# Fitting a helical minibinder to a YhcG N-terminal domain

A tryptophan sits on a loop at one edge of this binding site, beside a surface formed mostly by helices. It belongs to our target, a YhcG N-terminal domain-containing protein from Bacteroidota, of which we may have only one domain. Every structure and outcome here is computed rather than measured, so real binding may differ.

Target sequence: MKPHQSKYFDLLNSIGQTIETARQHAFKAVNTALVKANWEIGRHIVEFEQDGQERAEYGSALLSMLSTDLKLRYGKGFGRRNVLDMRRFYLAYPIWQTVSAILSWSHFSKSNEIINLYEHFD

Starting minibinder, 94 residues: MKELEKLLDKAEKILDKLEKSLNTDDADERNSLIIRAGIVVLKILKEMKKNKDKIGTEEFKKIAKRFIKNVKRYKKLLKKAAAIRYGLDIEKVE

Backbone model:
Amino acid sequence: MKPHQSKYFDLLNSIGQTIETARQHAFKAVNTALVKANWEIGRHIVEFEQDGQERAEYGSALLSMLSTDLKLRYGKGFGRRNVLDMRRFYLAYPIWQTVSAILSWSHFSKSNEIINLYEHFD
Amino acid sequence: MKELEKLLDKAEKILDKLEKSLNTDDADERNSLIIRAGIVVLKILKEMKKNKDKIGTEEFKKIAKRFIKNVKRYKKLLKKAAAIRYGLDIEKVE
């Protein structure tokens, strides 16, 4: 039995759970934003290339032009190799949910639970 | 299972490089390593699916434990890299 302080500890626990939930959501959002930006840039590049008129006009020069222009507008992080890697990322895993499953994976402690992530490949 | 061990070795090397990159100003390499680590981690998961008939063996359990450790490490390094990219206080991201 917890005498006069039991309701106060329930309050602390509820507040603590709220704080921890908010922290987890913020951390997931930050990780998701970084990885999703890389993936979405790759998606935009691939979809632009799959428009036949754009592929014919720009060809192999597209990545170099993007690298130059993105560096100019947004700064570091858009070297040609990095832009190429972004394109490769989307080509390898064109379904965002496949990628996001790894990012949200926080409760797997047993080896056999890894199989649950495979659903996002089929 | 040798392919899985090779992929795990590769992931760990990329994660080592990514961790070192946190102390540099080379944003291109840091982001390239983030992407390459993600690709390899997902490839390990796909390869583990191909070996699902070995679930329950001690060999598979050892590989799965290594994989889980690498995913946790990747997510921790992602938090630090994102803090750098977006100007956040990385001491509070852990």

The binder meets the target mainly through its helices 2 and 3. Every change is made in the binder, and the partners it touches belong to the target. Each variant is built on the best design so far, called the reference, and compared with it.

## The faces of helices 2 and 3

Q: Binder Ile35 packs against target Asn38, Asp85, Met86 and Phe89, binder Val71 against Trp105, and binder Ala82 against Val30 and Leu34. Tell me if p.Ile35Thr, p.Val71Ile and p.Ala82Asp together compromise predicted binding.

A: Yes, severely. Thr35 hydrogen-bonds to target Asn38 but loses Met86, Ile71 shifts to Ile102, and Asp82 bonds to the backbone of Ala33 and Leu34. Trading nonpolar packing for polar groups may be costly, though this variant cannot single out a culprit.

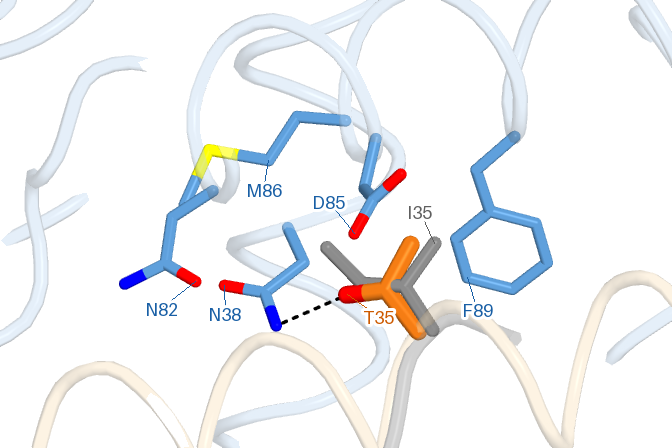
Binder p.Ile35Thr near target Asn38, Asp85, Met86 and Phe89, with the old side chain gray, the new one orange and target residues blue. Only one of the repeated predictions is pictured each time, with dashes for its possible hydrogen bonds; the text follows the consensus of the predictions, so the two can differ.

Q: Binder Lys49 rests on target Tyr118 and forms a salt bridge with Asp122. So if I introduce p.Lys49Leu, does predicted binding go down?

A: No, it holds steady. Leu49 lies against target Ile114, Ile115, Tyr118 and Phe121, and that packing probably offsets the lost salt bridge. The reference stays.

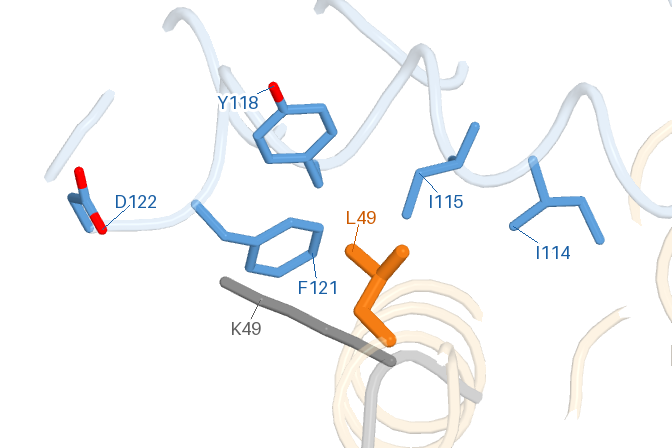
Binder p.Lys49Leu with target Ile114, Ile115, Tyr118, Phe121 and Asp122.

Q: Return to binder Ala82, against target Val30 and Leu34. With p.Ala82Asp alone, is the variant expected to hold on as well as before?

A: No, it holds on less well. Asp82 again bonds to the target backbone, but the Val30 contact goes, and binder Lys79 loses target Phe27 and Asn31. A carboxylate probably pays too much to shed water on this nonpolar patch. The drop is smaller than in the first variant, so the other changes there likely added harm.

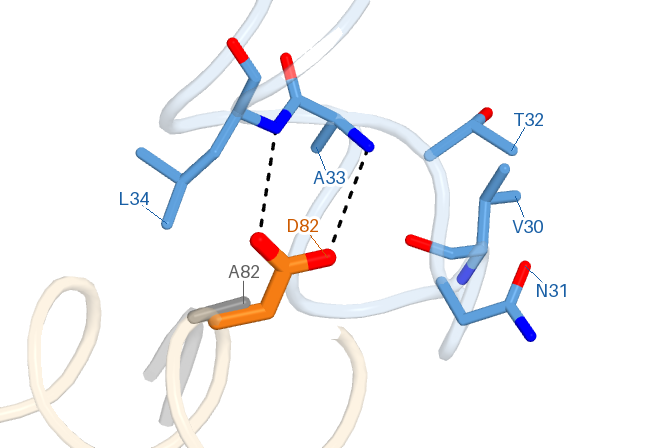
Binder p.Ala82Asp beside target Val30, Ala33 and Leu34.

Q: Binder Ala64 touches target Ser111. Where does p.Ala64His stand relative to the reference in predicted binding?

A: Level with it. His64 reaches target Ile114 while binder Ile68 loses that same partner, perhaps an even exchange. We leave the change behind.

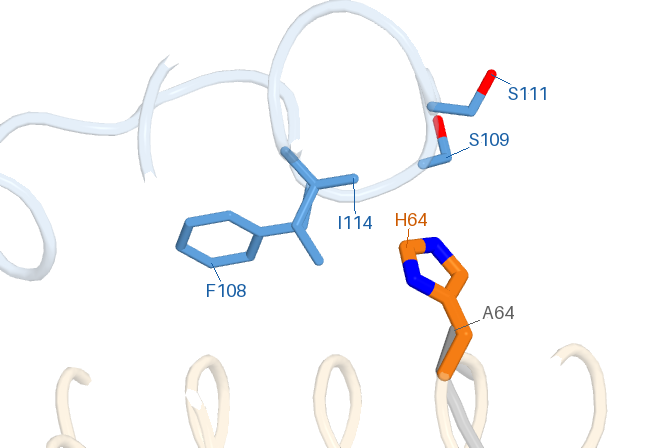
Binder p.Ala64His near target Phe108, Ser111 and Ile114.

## Helix 2 from middle to ends

Q: Binder Ile39 packs on target Phe89 and has a backbone hydrogen bond with Tyr93. Tell me if p.Ile39Met compromises binding in the prediction.

A: It doesn't; it strengthens it. Met39 keeps target Phe89 and adds Arg88, while binder Arg36 settles against Asp85. The longer, unbranched side chain probably follows this surface better, and methionine suits a helix. This variant becomes the reference.

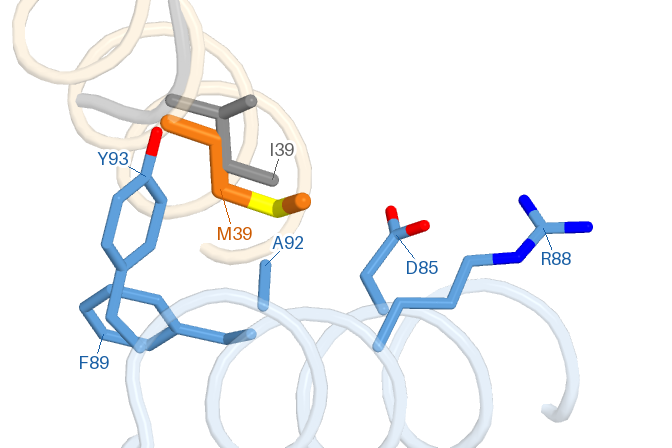
Binder p.Ile39Met with target Asp85, Arg88, Phe89 and Tyr93.

Q: Binder Lys52 has no lasting partner, while binder Phe60 and Tyr74 only graze target Tyr118 and Val35, respectively. If I introduce p.Lys52Glu, p.Phe60Met and p.Tyr74Gly, does predicted binding fall?

A: Yes, steeply, and no reliable placement on the target emerges. The old contacts are too slight to explain this. Replacing aromatic side chains, especially with a mid-helix glycine, may weaken the binder's own fold.

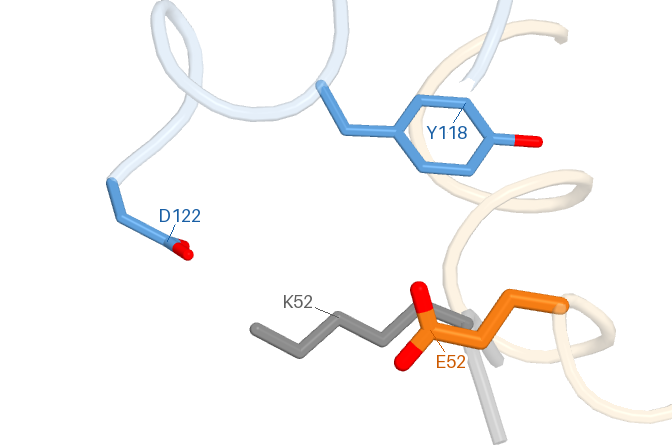
Binder p.Lys52Glu near target Tyr118 and Asp122.

Q: Binder Glu29 has no regular partner, Met39 lies on target Arg88 and Phe89, and binder Lys75 bonds to the backbone of Leu103 and Trp105. Is the p.Glu29Ser, p.Met39Asn, p.Lys75Asn variant predicted to hold on as well as before?

A: No, its hold weakens. Ser29 stays unengaged, and Asn39 only brushes target Phe89 and Tyr93. Asn75 bonds to target Asn31 and Ile102 but loses Trp105. Shortening either engaged side chain could account for the decline.

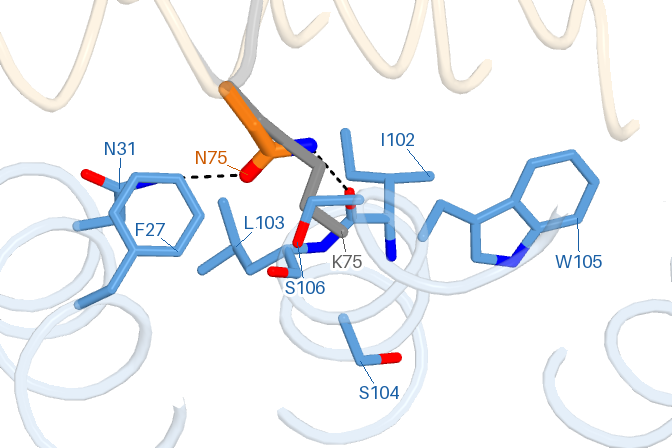
Binder p.Lys75Asn with target Asn31, Ile102, Leu103 and Trp105.

Q: Binder Asp28 bonds to the backbone of target Gly77, Phe78 and Gly79. Binder Glu29 is free, and Leu42 nestles among target Tyr93, Thr98, Val99 and Ile102. Where do p.Asp28Asn, p.Glu29Tyr and p.Leu42Thr together place predicted binding?

A: Behind the reference. Asn28 keeps only target Gly79, Tyr29 finds no partner, and Thr42 loses Val99 and Ile102. A carboxylate plausibly suits the loop's backbone NH groups better than an amide does, and threonine may underfill the pocket. We cannot separate these effects.

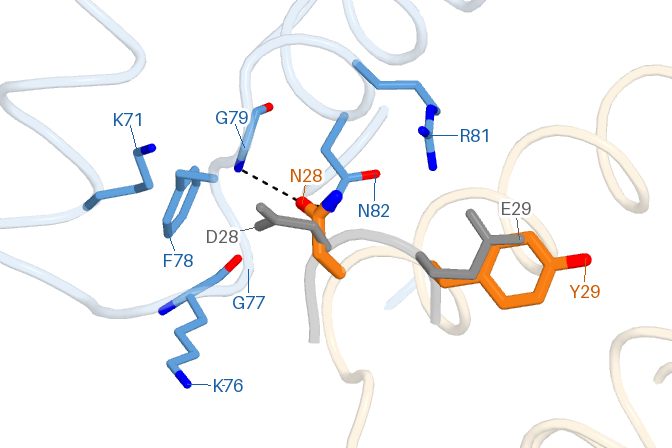
Binder p.Asp28Asn and p.Glu29Tyr beside target Gly77, Phe78, Gly79 and Asn82.

Q: Binder Asp28 grips that same loop, binder Val41 touches target Ile102, and binder Phe67 lies on Trp105. Tell me if p.Asp28Met, p.Val41Pro and p.Phe67Tyr compromise modelled binding.

A: Yes, badly, leaving no trustworthy bound arrangement. Methionine cannot replace the carboxylate's hydrogen bonds, and proline tends to disrupt a helix. Either might suffice, and we learn nothing about Tyr67 alone.

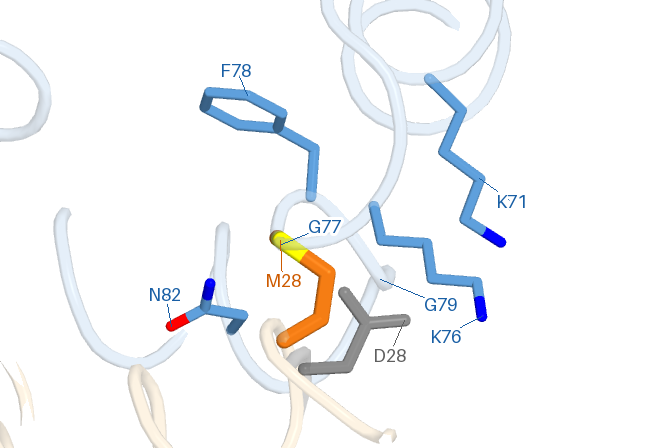
Binder p.Asp28Met, with the variant laid onto the earlier design's pose, near target Gly77, Phe78 and Gly79.

Q: Binder Lys52 has no persistent contact with the target. So if I introduce p.Lys52Arg, does computed binding go down?

A: No, it stays about the same. Arg52 keeps the charge and merely skims target Tyr118, suggesting a peripheral position. The reference is unchanged.

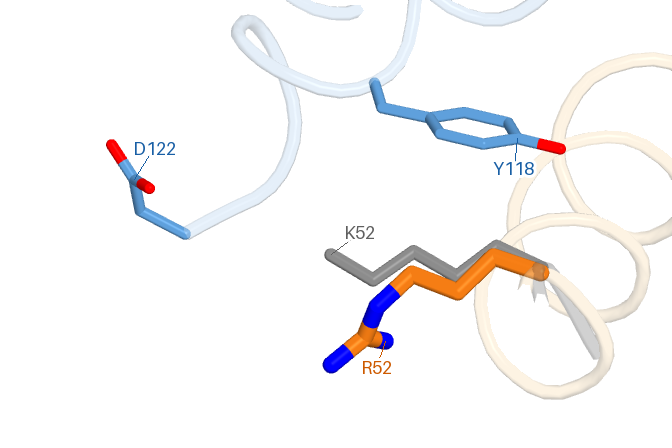
Binder p.Lys52Arg near target Tyr118 and Asp122.

## The aromatic pocket and the tryptophan loop

Q: Binder Asp25 grazes target Lys76, and binder Arg36 lies on Asp85, close to the like charge of Arg81. Binder Leu42 fills its pocket by Tyr93. Is the p.Asp25Trp, p.Arg36Glu, p.Leu42Trp variant expected to hold on as well as before?

A: No, far less well. Trp25 remains marginal, yet Glu36 forms a salt bridge with target Arg81, and Trp42 reaches Phe89 and bonds to the backbone of Thr98 and Val99. These attractive contacts don't explain the loss. The large ring may crowd the pocket, as binder Ser32 and Phe67 lose contacts elsewhere.

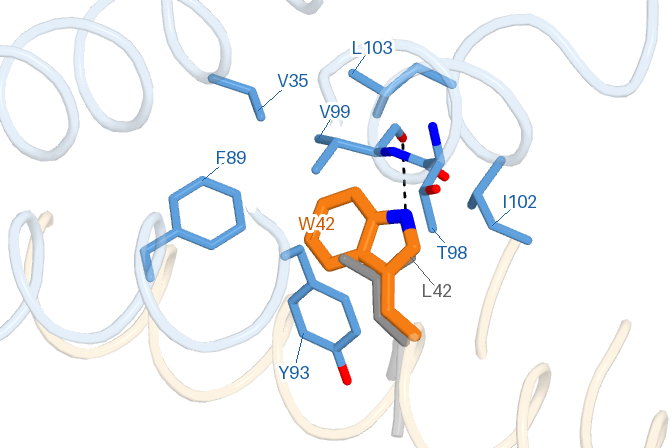
Binder p.Leu42Trp among target Phe89, Tyr93, Thr98, Val99 and Ile102.

Q: Binder Leu45 rests on target Phe121, while binder Lys61 and Lys72 have no settled partners. Would you tell me where p.Leu45Ile, p.Lys61Phe and p.Lys72Ala together stand in predicted binding?

A: Behind the reference. Ile45 adds target Ile102, Leu117 and Tyr118, Phe61 brushes Ser111, and Ala72 stays free. Meanwhile binder Met39 loses Arg88 and binder Arg36 loses Asp85. Helix 2 may sit differently, but the cause is unclear.

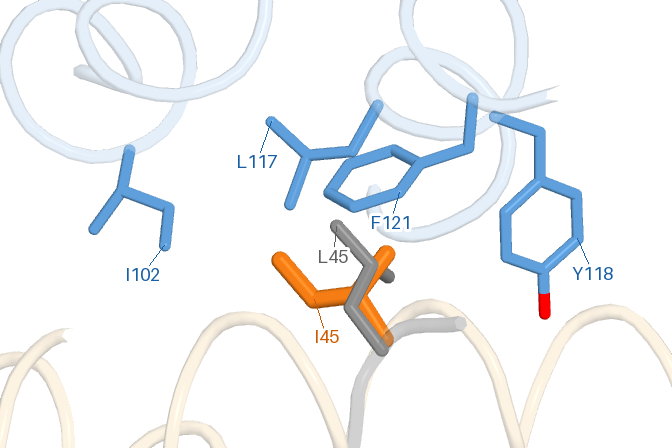
Binder p.Leu45Ile with target Ile102, Leu117, Tyr118 and Phe121.

Q: Binder Lys75 leans on target Leu103 and bonds to its backbone and that of Trp105. Tell me if p.Lys75Arg compromises predicted binding.

A: No, it is intact. Arg75 keeps the Leu103 packing and Trp105 bond, and adds a backbone bond with target Asn31. Either long, positive side chain seems able to reach this loop. With no gain, lysine stays.

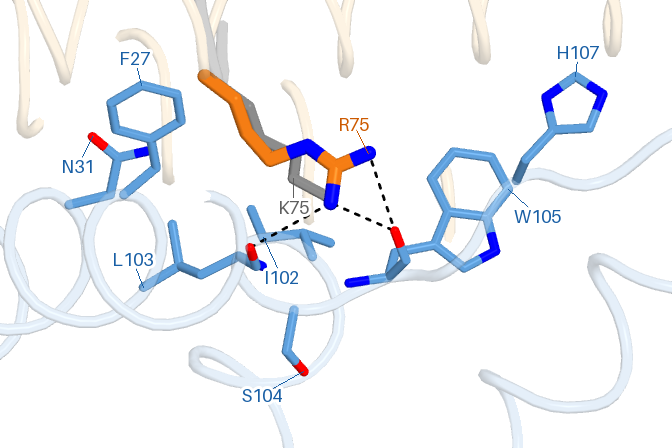
Binder p.Lys75Arg near target Asn31, Leu103 and Trp105.

Q: Binder Ser32 bonds to target Asn82 and Asp85, binder Leu42 sits by Tyr93 and Val99, and binder Ile68 touches Trp105 and Ile114. If I introduce p.Ser32Gln, p.Leu42Phe and p.Ile68Leu, does modelled binding go down?

A: Yes, sharply. Gln32 gives up target Asp85 for Arg81, Phe42 swaps Thr98 for Phe89, and Leu68 swaps Trp105 for Phe108. Binder Asn31 also loses target Asn82. Extra bulk may disturb both the polar network and the pocket, though no change is tested alone.

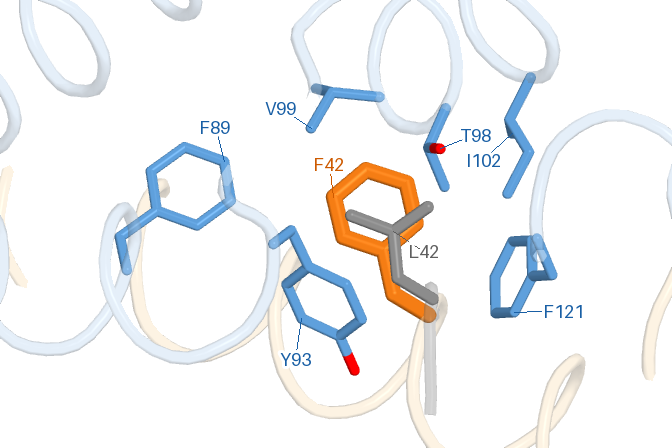
Binder p.Leu42Phe among target Phe89, Tyr93, Thr98, Val99 and Ile102.

Q: In the current reference, binder Lys49 only skims target Phe121 and Asp122. Is the p.Lys49Ile variant predicted to hold on as well as before?

A: Yes, just as well. Ile49 packs against target Tyr118 and Phe121. As with leucine, nonpolar contact appears to be a fair substitute here, but no improvement. We keep lysine.

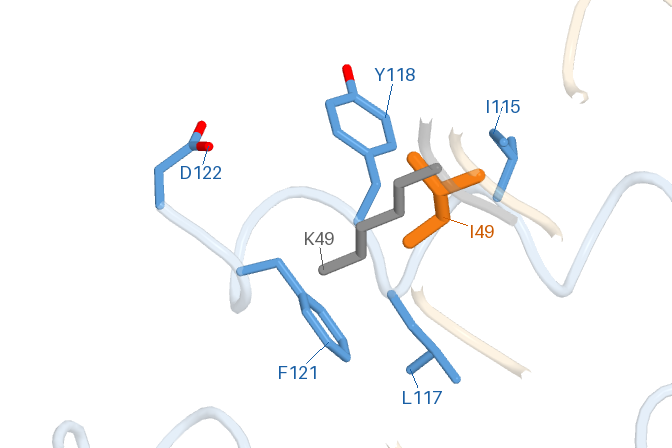
Binder p.Lys49Ile with target Tyr118, Phe121 and Asp122.

Q: Binder Val71 lies against target Trp105. Where does p.Val71Ala stand relative to the reference in computed binding?

A: Level with it. Ala71 still touches the tryptophan, so valine's extra bulk apparently contributes little. The reference stays.

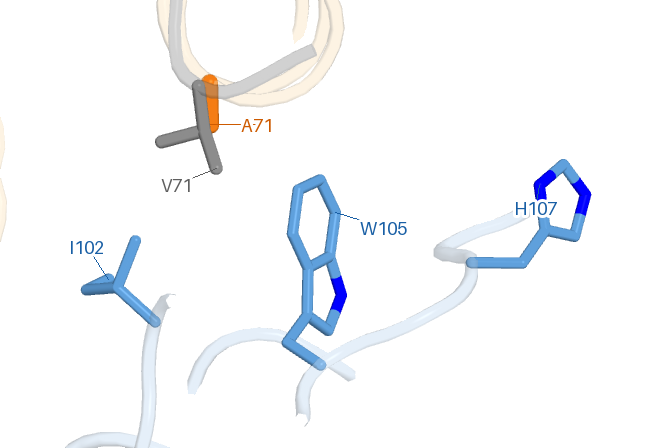
Binder p.Val71Ala near target Ile102, Trp105 and His107.

## The center of the site and its rim

Q: Binder Gly38 makes no steady contact, binder Ala64 grazes target Ile114, and binder Phe67 rests on Trp105. Tell me if p.Gly38Met, p.Ala64Glu and p.Phe67Tyr compromise predicted binding.

A: They don't; they strengthen it. Met38 reaches target Val35, Phe89, Val99 and Ile102, Glu64 packs on Ile114, and Tyr67 only brushes Ile102. Filling a nonpolar gap while replacing a helical glycine is a plausible explanation, but the credit belongs to the set. All three changes enter the new reference.

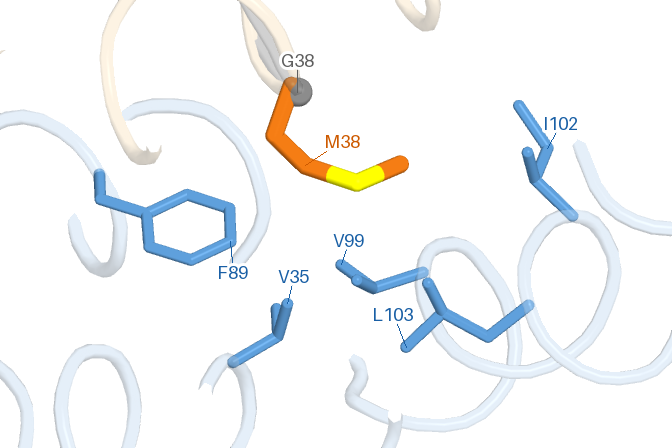
Binder p.Gly38Met among target Val35, Phe89, Val99 and Ile102.

Q: Binder Asp28 holds the target's Gly77 to Gly79 backbone, and binder Lys43 has a backbone bond with Tyr93. Binder Lys75 bonds to the backbone of Ile102, Leu103 and Trp105. So with p.Asp28Tyr, p.Lys43Val and p.Lys75Asn, does expected binding go down?

A: Yes, by a wide margin. Tyr28 lies across the glycine loop without aspartate's bonds to it, and Val43 hardly meets target Tyr93. Asn75 bonds to target Asn31 and Ile102 but loses Leu103 and Trp105. Loosening the hold on both loops at once is a likely cause.

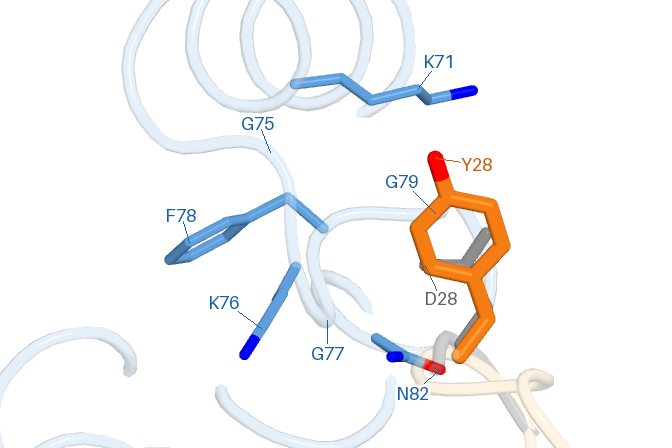
Binder p.Asp28Tyr beside target Lys71, Gly77, Phe78, Gly79 and Asn82.

Q: Binder Asp25 brushes target Lys76, binder Lys72 is free, and binder Arg85 grazes Leu34 and Phe78. Is the p.Asp25Glu, p.Lys72Arg, p.Arg85Thr variant predicted to hold on as well as before?

A: Yes, about equally. Glu25 remains marginal, Arg72 meets target His107, and Thr85 packs on Leu34. These rim contacts seem to add little overall, and the changes are not kept.

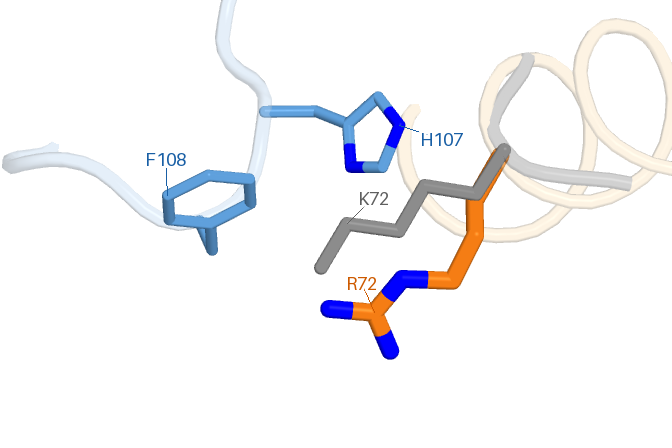
Binder p.Lys72Arg near target His107 and Phe108.

## The whole interface

The best design carries p.Ile39Met together with p.Gly38Met, p.Ala64Glu and p.Phe67Tyr. It is predicted to bind far better than the starting design, with a confidently modelled interface.

Final sequence: MKELEKLLDKAEKILDKLEKSLNTDDADERNSLIIRAMMVVLKILKEMKKNKDKIGTEEFKKIEKRYIKNVKRYKKLLKKAAAIRYGLDIEKVE

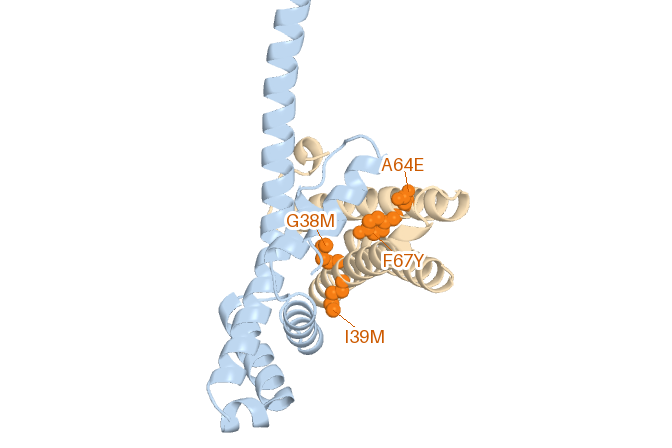
The final complex, with the target pale blue, the binder pale orange and side chains that differ from the start as orange spheres.

The predictions favor a nonpolar stripe along binder helix 2: Ile35, Met38, Met39, Leu42 and Leu45, covering the target around Phe89, Tyr93, Val99, Ile102 and Phe121. Flexible methionines suit positions 38 and 39, though only Met39 is shown to help on its own. Position 42 appears to want leucine's size, since variants with smaller or aromatic replacements all fall behind.

Polar anchors flank that stripe. The predictions favor binder Asp28 at the target's glycine loop, binder Asn31 and Ser32 near target Asn38, Asn82 and Asp85, and lysine or arginine at binder position 75 for the loop bearing Trp105. Much of this evidence comes from combined changes. Binder positions 49, 52, 64 and 71 each tolerate at least one alternative.

The clearest thing to avoid is aspartate at binder position 82, where alanine suits target Val30 and Leu34. More tentatively, the predictions argue against putting proline or glycine into the binding helices, shortening the side chain at 75, or trading the carboxylate at 28 for extra packing.